# Side-chain swaps in a nanobody against a phage capsid protein

The target was a phage capsid protein from Alphaproteobacteria.

Target sequence: MTVGHYASAVTSSAVMELLKPFDPRIVGTLPLGIAVPGSDIDIVCHALDPNAFAEIVWTHYQSADDFVLYRWAKGTRPAIARFVWDGWPFELFGDLRPVDLQQGWIHFEVERRLLALDDGRLRRAVGRLRADGLKTEPAFAAVLGISGDPYRGLLELAAETDAALRARLVACGLG

Starting nanobody, numbered sequentially along the chain: DVQLVESGGGLVQPGGSLRLSCAASESIFRGSAMAWYRQGPGEQRELVAVIFSSGYAKYADSVKGRFTISRDNAKNMVYLLMSNLRPEDTAVYYCNRGRKGPWGQGTQVTVSS

A model of the two together, with the target as the first chain:
């Protein structure tokens, strides 16, 4: 899959324009360039008013294939929508917290920073694990030798400078 | 494997009332926004009301003030209480989580003298 192909579906859905009041940001494997077949278009949002977010999403996407819109029952009770548009699965996530504080954004940012420092070896190793069925964060954690909960481990990595991240890549034989 | 079963329709006089029920599988219903649609003779299927998981509801202008959508999350049920029915409310009524299928068989509401 190419960046241009999924970007066409983002444009035709008008999702970024529609959700502009909610600070929408595309995250996940497609903008990272490590997607596998069937990867979805993930968009995280700051939905201080989750009913307003849900109403706008319902109004514009209720006719899309496989459309579902629900609130997660726990935590901040984020609003979640899934649907298919132009053959692409979308997931929209609206949370009370600003996007910069959301785990999905923090994971995306550290992954993007690591891939930007990489000469291709990290990308290839993560790609092999992803093809074998691992989720993104576990794949990064395995390649980087991070023990314990991969999701927490990558959150901790996000606090490190690019210099420290580069040193970590070198130590793993990836730099 | 989605199961949507509508019931509660019937023949009613103008000004009358009916309560429609929708049973949905737990995998579809739990947490999801649910809606009632209707399709009159020779017409396209149109949105009547939607209820979000929070209980917040919205209505088509043609039914506002006369219809009430509600949900029972424990029973995976959605309801439509229809009051002050008019002949133009005659239609097959369907429930779903969005406008695309699969659809149940629907329940017929006929408003006539």

Every structure and binding outcome here was predicted by computation, and none was measured.

## The three binding loops

After the nanobody swaps Gly31→Tyr/Tyr56→Leu, the predicted affinity for the target was higher. Gly31, in CDR1, had only grazed the target's Tyr70 and Arg71, whereas Tyr31 formed a backbone-to-backbone hydrogen bond with Arg71 and rested against the target's Ala73. In CDR2, Leu56 still packed against the target's Asn51 and Glu55 but lacked the tyrosine's hydrogen bond to Glu55. The new CDR1 contacts seemed the likelier source of the gain, although the swaps were not separated here. Both were carried forward.

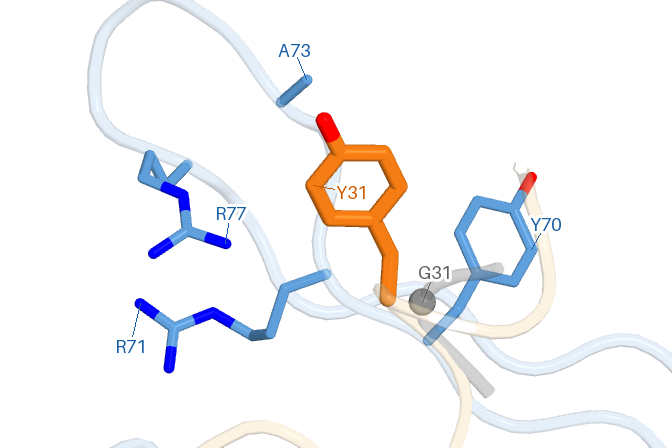
Gly31→Tyr beside the target's Tyr70, Arg71, Ala73 and Arg77, with the old side chain gray, the new one orange and target residues blue. In every panel, a dashed line is a polar contact in that particular model; the discussion ignores those that don't recur across predictions.

After Lys100→Arg, the nanobody was predicted to bind about as before. Lys100, in CDR3, had packed against the target's Asp65 and formed a salt bridge with it. Arginine preserved both interactions and added a hydrogen bond to the backbone of the target's Ser63. Either positive side chain apparently served this acidic loop, and lysine was retained.

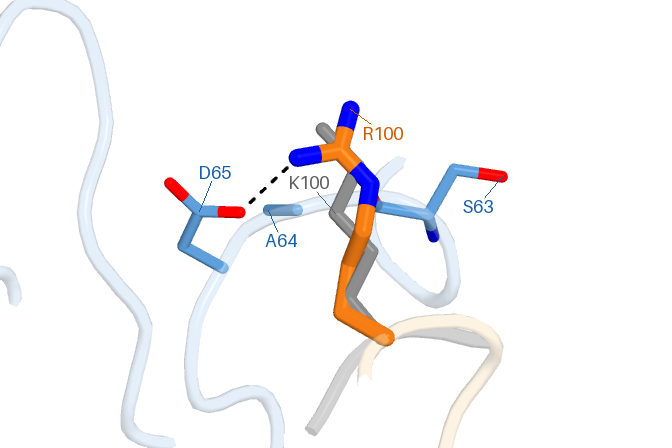
Lys100→Arg beside the target's Ser63, Ala64 and Asp65.

For the Ala33→Pro/Lys58→Leu design, the predicted affinity declined sharply, and no reliable complex emerged. Ala33, in CDR1, had nestled against the target's Trp58 and Leu69, sharing a backbone hydrogen bond with Leu69. The nanobody's Lys58, in CDR2, had formed a salt bridge with the target's Glu55. Proline lacks an amide hydrogen and can disrupt backbone pairing, while leucine cannot form a salt bridge, so either swap could have been responsible.

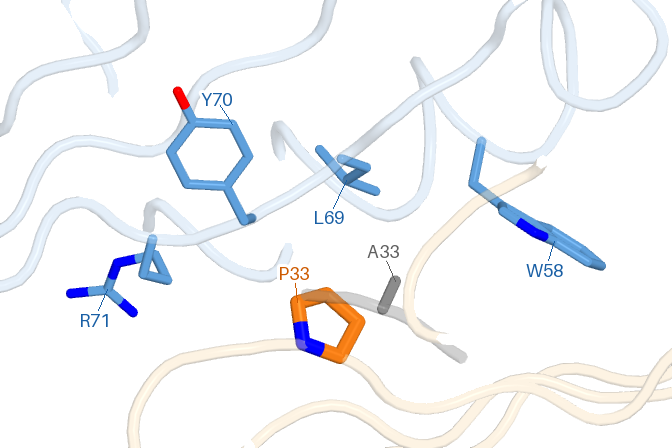
Ala33→Pro beside the target's Trp58, Leu69, Tyr70 and Arg71.

Between the best design so far and its Ser53→Tyr variant, the prediction favored the former by a wide margin. Ser53, in CDR2, had made only slight contact with the target's Arg71, and with tyrosine the nanobody could not be placed reliably. So light a contact did not explain the loss, though the ring may have been too large for the space.

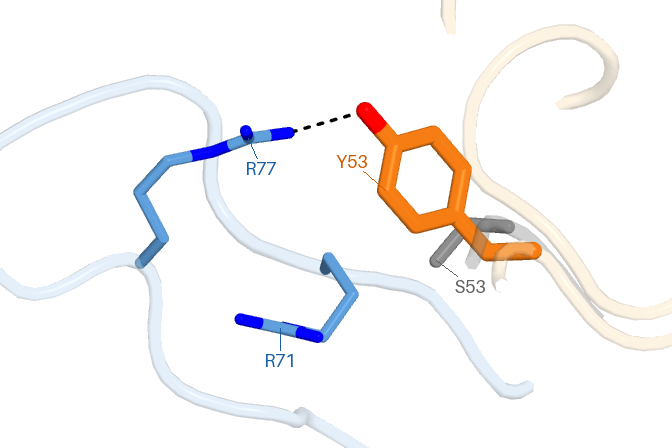
Ser53→Tyr near the target's Arg71 and Arg77.

The Ala33→Lys/Arg97→Tyr design also came out far worse in the prediction, with no dependable binding arrangement. Lysine put a long, charged chain where alanine's methyl group had met the target's Trp58 and Leu69, plausibly a poor match for that nonpolar surface. Tyrosine replaced a CDR3 arginine that had leaned on the target's Val68. The two effects could not be separated.

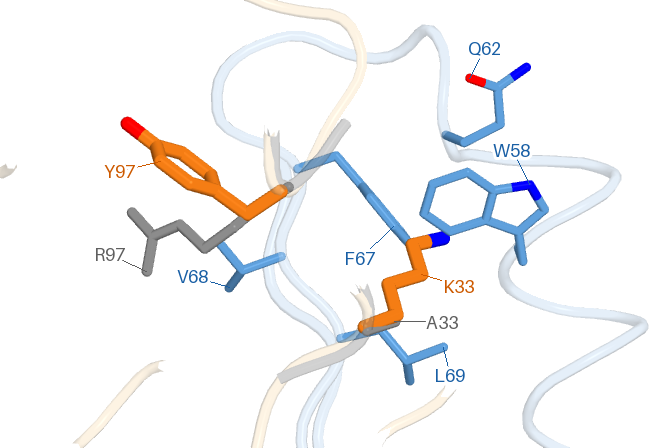
Ala33→Lys/Arg97→Tyr laid onto the earlier design's pose, near the target's Trp58, Gln62, Phe67, Val68 and Leu69.

## CDR1 along the target's helix and strand

After Ala35→Pro, the computed affinity was higher. Both residues packed against Trp58 on the target's helix, and the differences appeared elsewhere. In CDR3, Arg99 gained a backbone hydrogen bond with the target's Phe67, and Lys100 came to rest on the target's Asp66 and Val68. Meanwhile, the nanobody's Tyr37 and Ser54 lost hydrogen bonds to the target's Gln62 and Asn51, respectively, and its Phe52 lost contact with the target's Ala54. The rigid proline may have shifted how the nanobody sat, to the benefit of CDR3. Pro35 was carried forward.

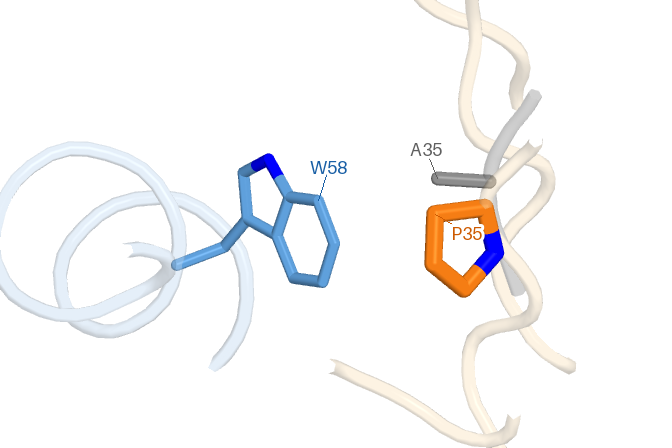
Ala35→Pro beside the target's Trp58.

After Ala33→Ile, the nanobody was predicted to bind far more loosely, and it had no convincing position on the target. Isoleucine is nonpolar like alanine, but bulkier and branched close to the backbone. It probably crowded the target's Trp58 and Leu69 and disturbed the backbone bond to Leu69. A tight space would also fit the earlier results with proline and lysine.

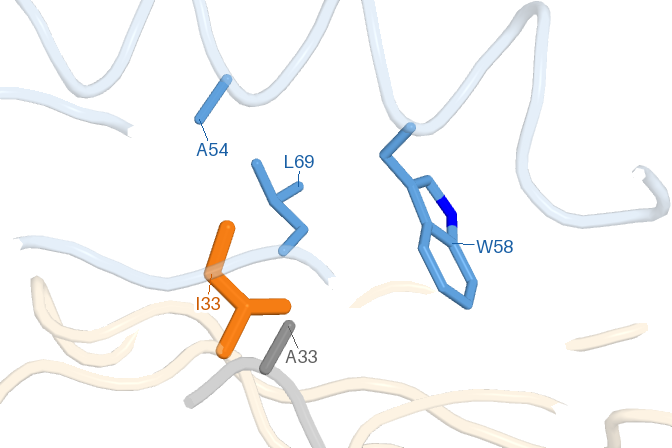
Ala33→Ile beside the target's Ala54, Trp58 and Leu69.

For the Tyr31→Gly reversion, the predicted affinity fell steeply, and the complex became uncertain. This swap isolated the residue that had packed against the target's Ala73 and paired with the backbone of Arg71. Glycine can make backbone hydrogen bonds too, so the tyrosine probably helped by supplying a packing surface and holding the loop in place.

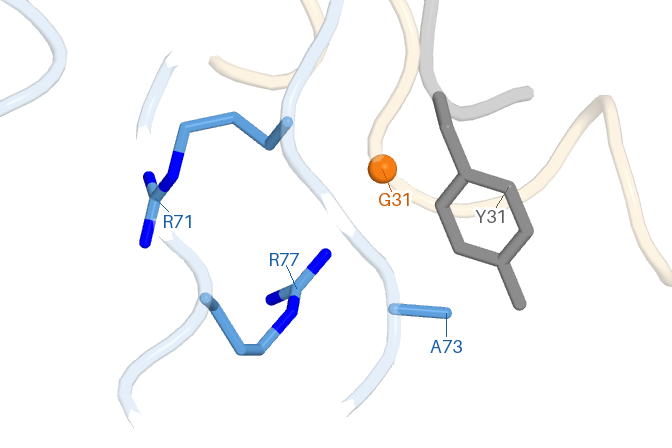
Tyr31→Gly beside the target's Arg71, Ala73 and Arg77.

Of the best design so far and the Tyr31→Asn/Lys58→Phe variant, the variant was by far the weaker predicted binder. No trustworthy complex was found. Asparagine offered a small polar group in place of the ring that had lain on the target's Ala73. The nanobody's Lys58 only brushed the target's Glu55 and Thr59 at this stage, but phenylalanine removed its charge and added bulk. Losing Tyr31 might have been enough, though neither swap was tested alone.

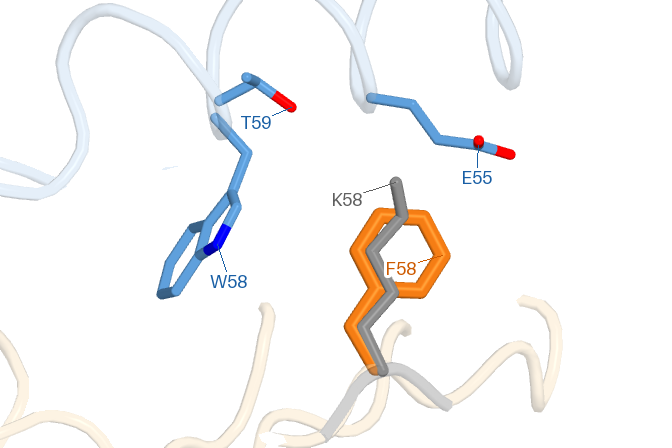
Lys58→Phe laid onto the earlier design's pose, near the target's Glu55, Trp58 and Thr59.

## CDR3 and the other loop contacts

With Arg97→Leu/Gly98→Ser, predicted binding was much worse, and the nanobody's placement was unresolved. Arg97 had lightly touched the target's Phe67, Val68 and Tyr70, and Gly98 had just reached Phe67. These sparse contacts did not account for the result. The pair may instead have shaped CDR3 so that Arg99 could meet the target's backbone.

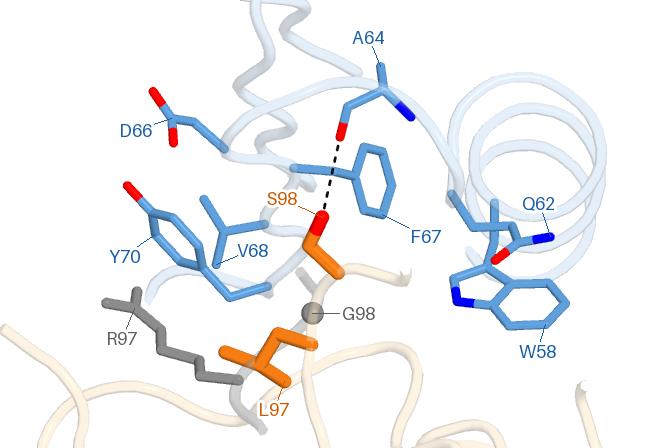
Arg97→Leu/Gly98→Ser near the target's Gln62, Asp66, Phe67, Val68 and Tyr70.

After Lys100→Tyr, the modelled affinity was much lower, again without a reliable complex. Lysine had lain along the target's Asp66 and Val68. A flexible, positive chain probably suited this acidic loop better than a stiff, neutral ring, consistent with the earlier tolerance of arginine.

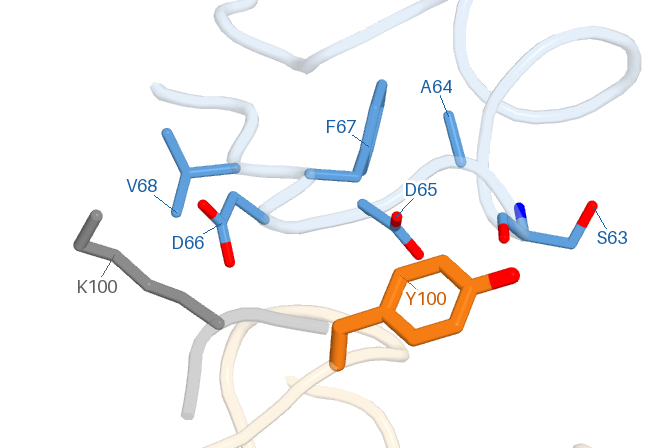
Lys100→Tyr laid onto the earlier design's pose, near the target's Asp65, Asp66, Phe67 and Val68.

After Tyr31→Gly/Ser53→Thr, the nanobody was expected to bind far more loosely, and no clear docking position emerged. Glycine removed the ring from beside the target's Ala73, while threonine added a methyl group near the target's Arg71. Because Tyr31→Gly alone had already caused a large predicted loss, this design revealed little about Thr53.

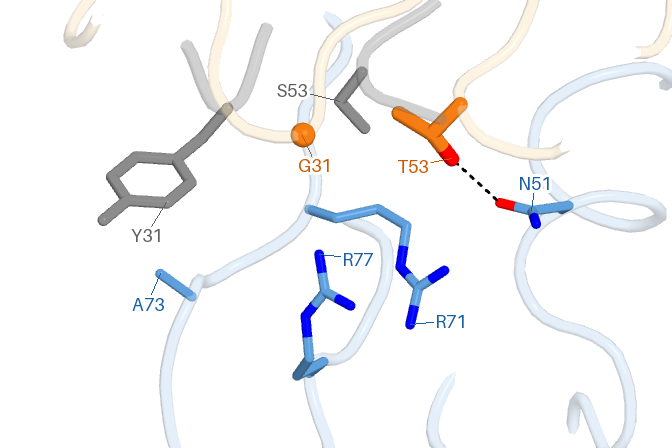
Tyr31→Gly/Ser53→Thr near the target's Asn51, Arg71, Ala73 and Arg77.

## The surfaces around the target's Val68 and Glu55

For the Ser32→Trp/Leu56→Asn design, the predicted affinity improved greatly. Ser32, in CDR1, had scarcely reached the target's Leu69 and Tyr70, whereas tryptophan packed against Val68 and Tyr70 on the same strand. Asn56 exchanged leucine's packing against the target's Glu55 for a hydrogen bond to it. Both swaps made chemical sense, with a broad ring on a nonpolar patch and an amide beside a carboxylate, but their shares of the gain were unknown. Both were carried forward.

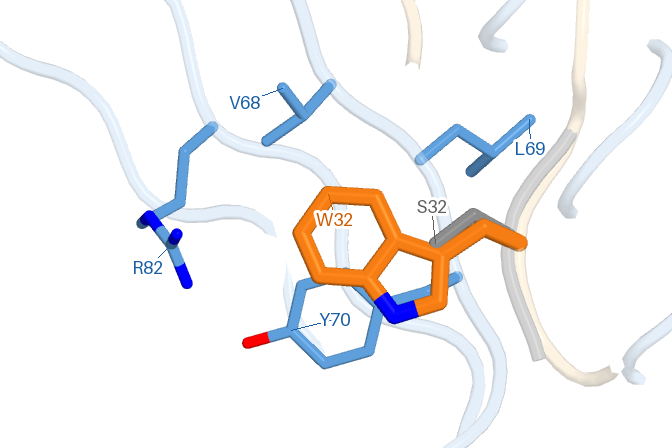
Ser32→Trp beside the target's Val68, Leu69, Tyr70 and Arg82.

Between the best design so far and its Gly98→Asp variant, the former was much the better predicted binder. Aspartate, like glycine, made only marginal contact with the target's Phe67. However, the neighboring Arg99 lost its backbone bond to Phe67, and the nanobody's Lys58 lost the packing and salt bridge it had regained with the target's Glu55. Adding a side chain may have distorted CDR3 and displaced the nanobody, which would also fit the earlier design containing Ser98.

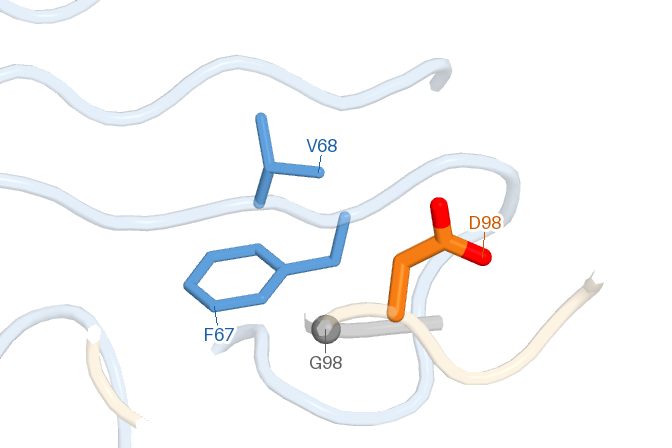
Gly98→Asp beside the target's Phe67 and Val68.

The Asn56→Phe/Lys100→Arg design fared far worse in the prediction and yielded no credible complex. Phenylalanine could not replace asparagine's hydrogen bond to the target's Glu55. Arginine had been tolerated at position 100 earlier, but Lys100 now lay on the target's Asp66 and Val68, close to its positively charged Arg82. Neither swap could therefore be cleared of blame.

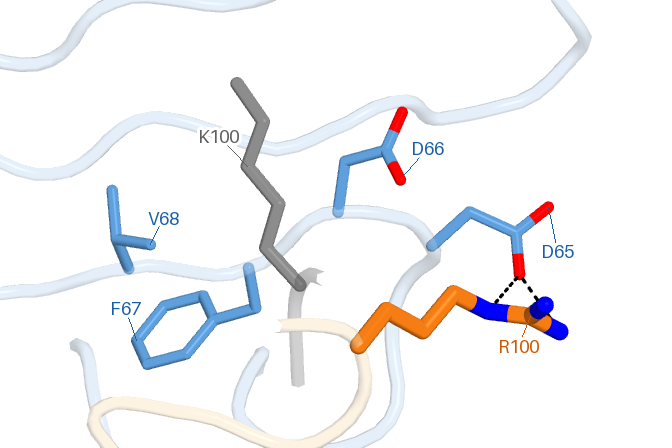
Lys100→Arg near the target's Asp65, Asp66, Phe67 and Val68.

After Trp32→Phe/Lys100→Tyr, the predicted affinity was much lower. The smaller Phe32 kept contact with the target's Tyr70 but no longer packed against Val68. Tyr100 only skimmed Val68 and lost lysine's contact with the target's Asp66. Both swaps thus uncovered part of the same patch, but Tyr100 had already been costly alone, so the effect of Phe32 remained uncertain.

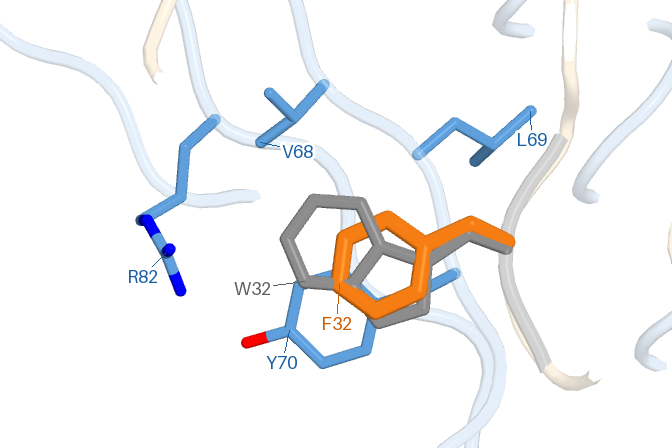
Trp32→Phe beside the target's Val68, Leu69, Tyr70 and Arg82.

## The whole interface

The best design overall carried Gly31→Tyr/Ser32→Trp/Ala35→Pro/Tyr56→Asn. It was predicted to bind far better than the starting nanobody, with a confidently modelled interface.

Final nanobody: DVQLVESGGGLVQPGGSLRLSCAASESIFRYWAMPWYRQGPGEQRELVAVIFSSGNAKYADSVKGRFTISRDNAKNMVYLLMSNLRPEDTAVYYCNRGRKGPWGQGTQVTVSS

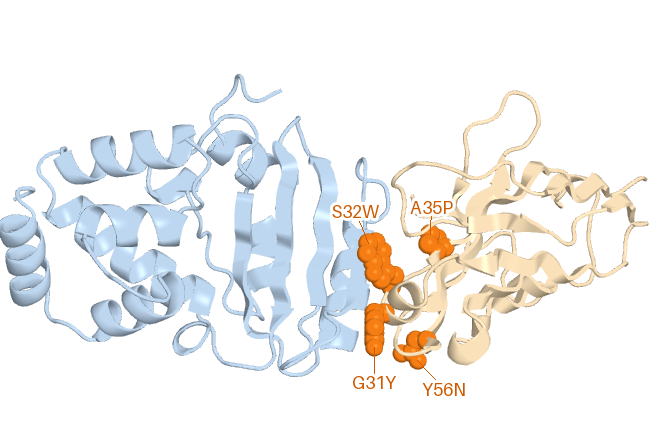
The final complex, with the target pale blue, the nanobody pale orange and the side chains that differ from the start shown as orange spheres.

Along the target's strand from Val68 to Arg71, the predictions favored backbone pairing flanked by aromatic side chains. The nanobody's Tyr31 paired with Arg71 and packed against the target's Ala73 and Arg77, its Trp32 covered Val68 and Tyr70, and its small Ala33 paired with Leu69. On the helix, the target's Trp58 was surrounded by the nanobody's nonpolar Ala33, Pro35, Leu47, Val50 and Phe52, while the target's Glu55 was met by a hydrogen-bonding Asn56 and a positive Lys58. In CDR3, the favored arrangement was a flexible Gly98, Arg99 bonded to the backbone of the target's Ser63 and Phe67, and Lys100 against the target's Asp66 and Val68.

The predictions argued against enlarging the nanobody's Ala33, removing the ring at position 31, placing tyrosine at 53 or 100, and putting aspartate at 98. Designs that replaced its Lys58 or Arg97 also did poorly, but always alongside another swap, so the case for keeping those two was less certain.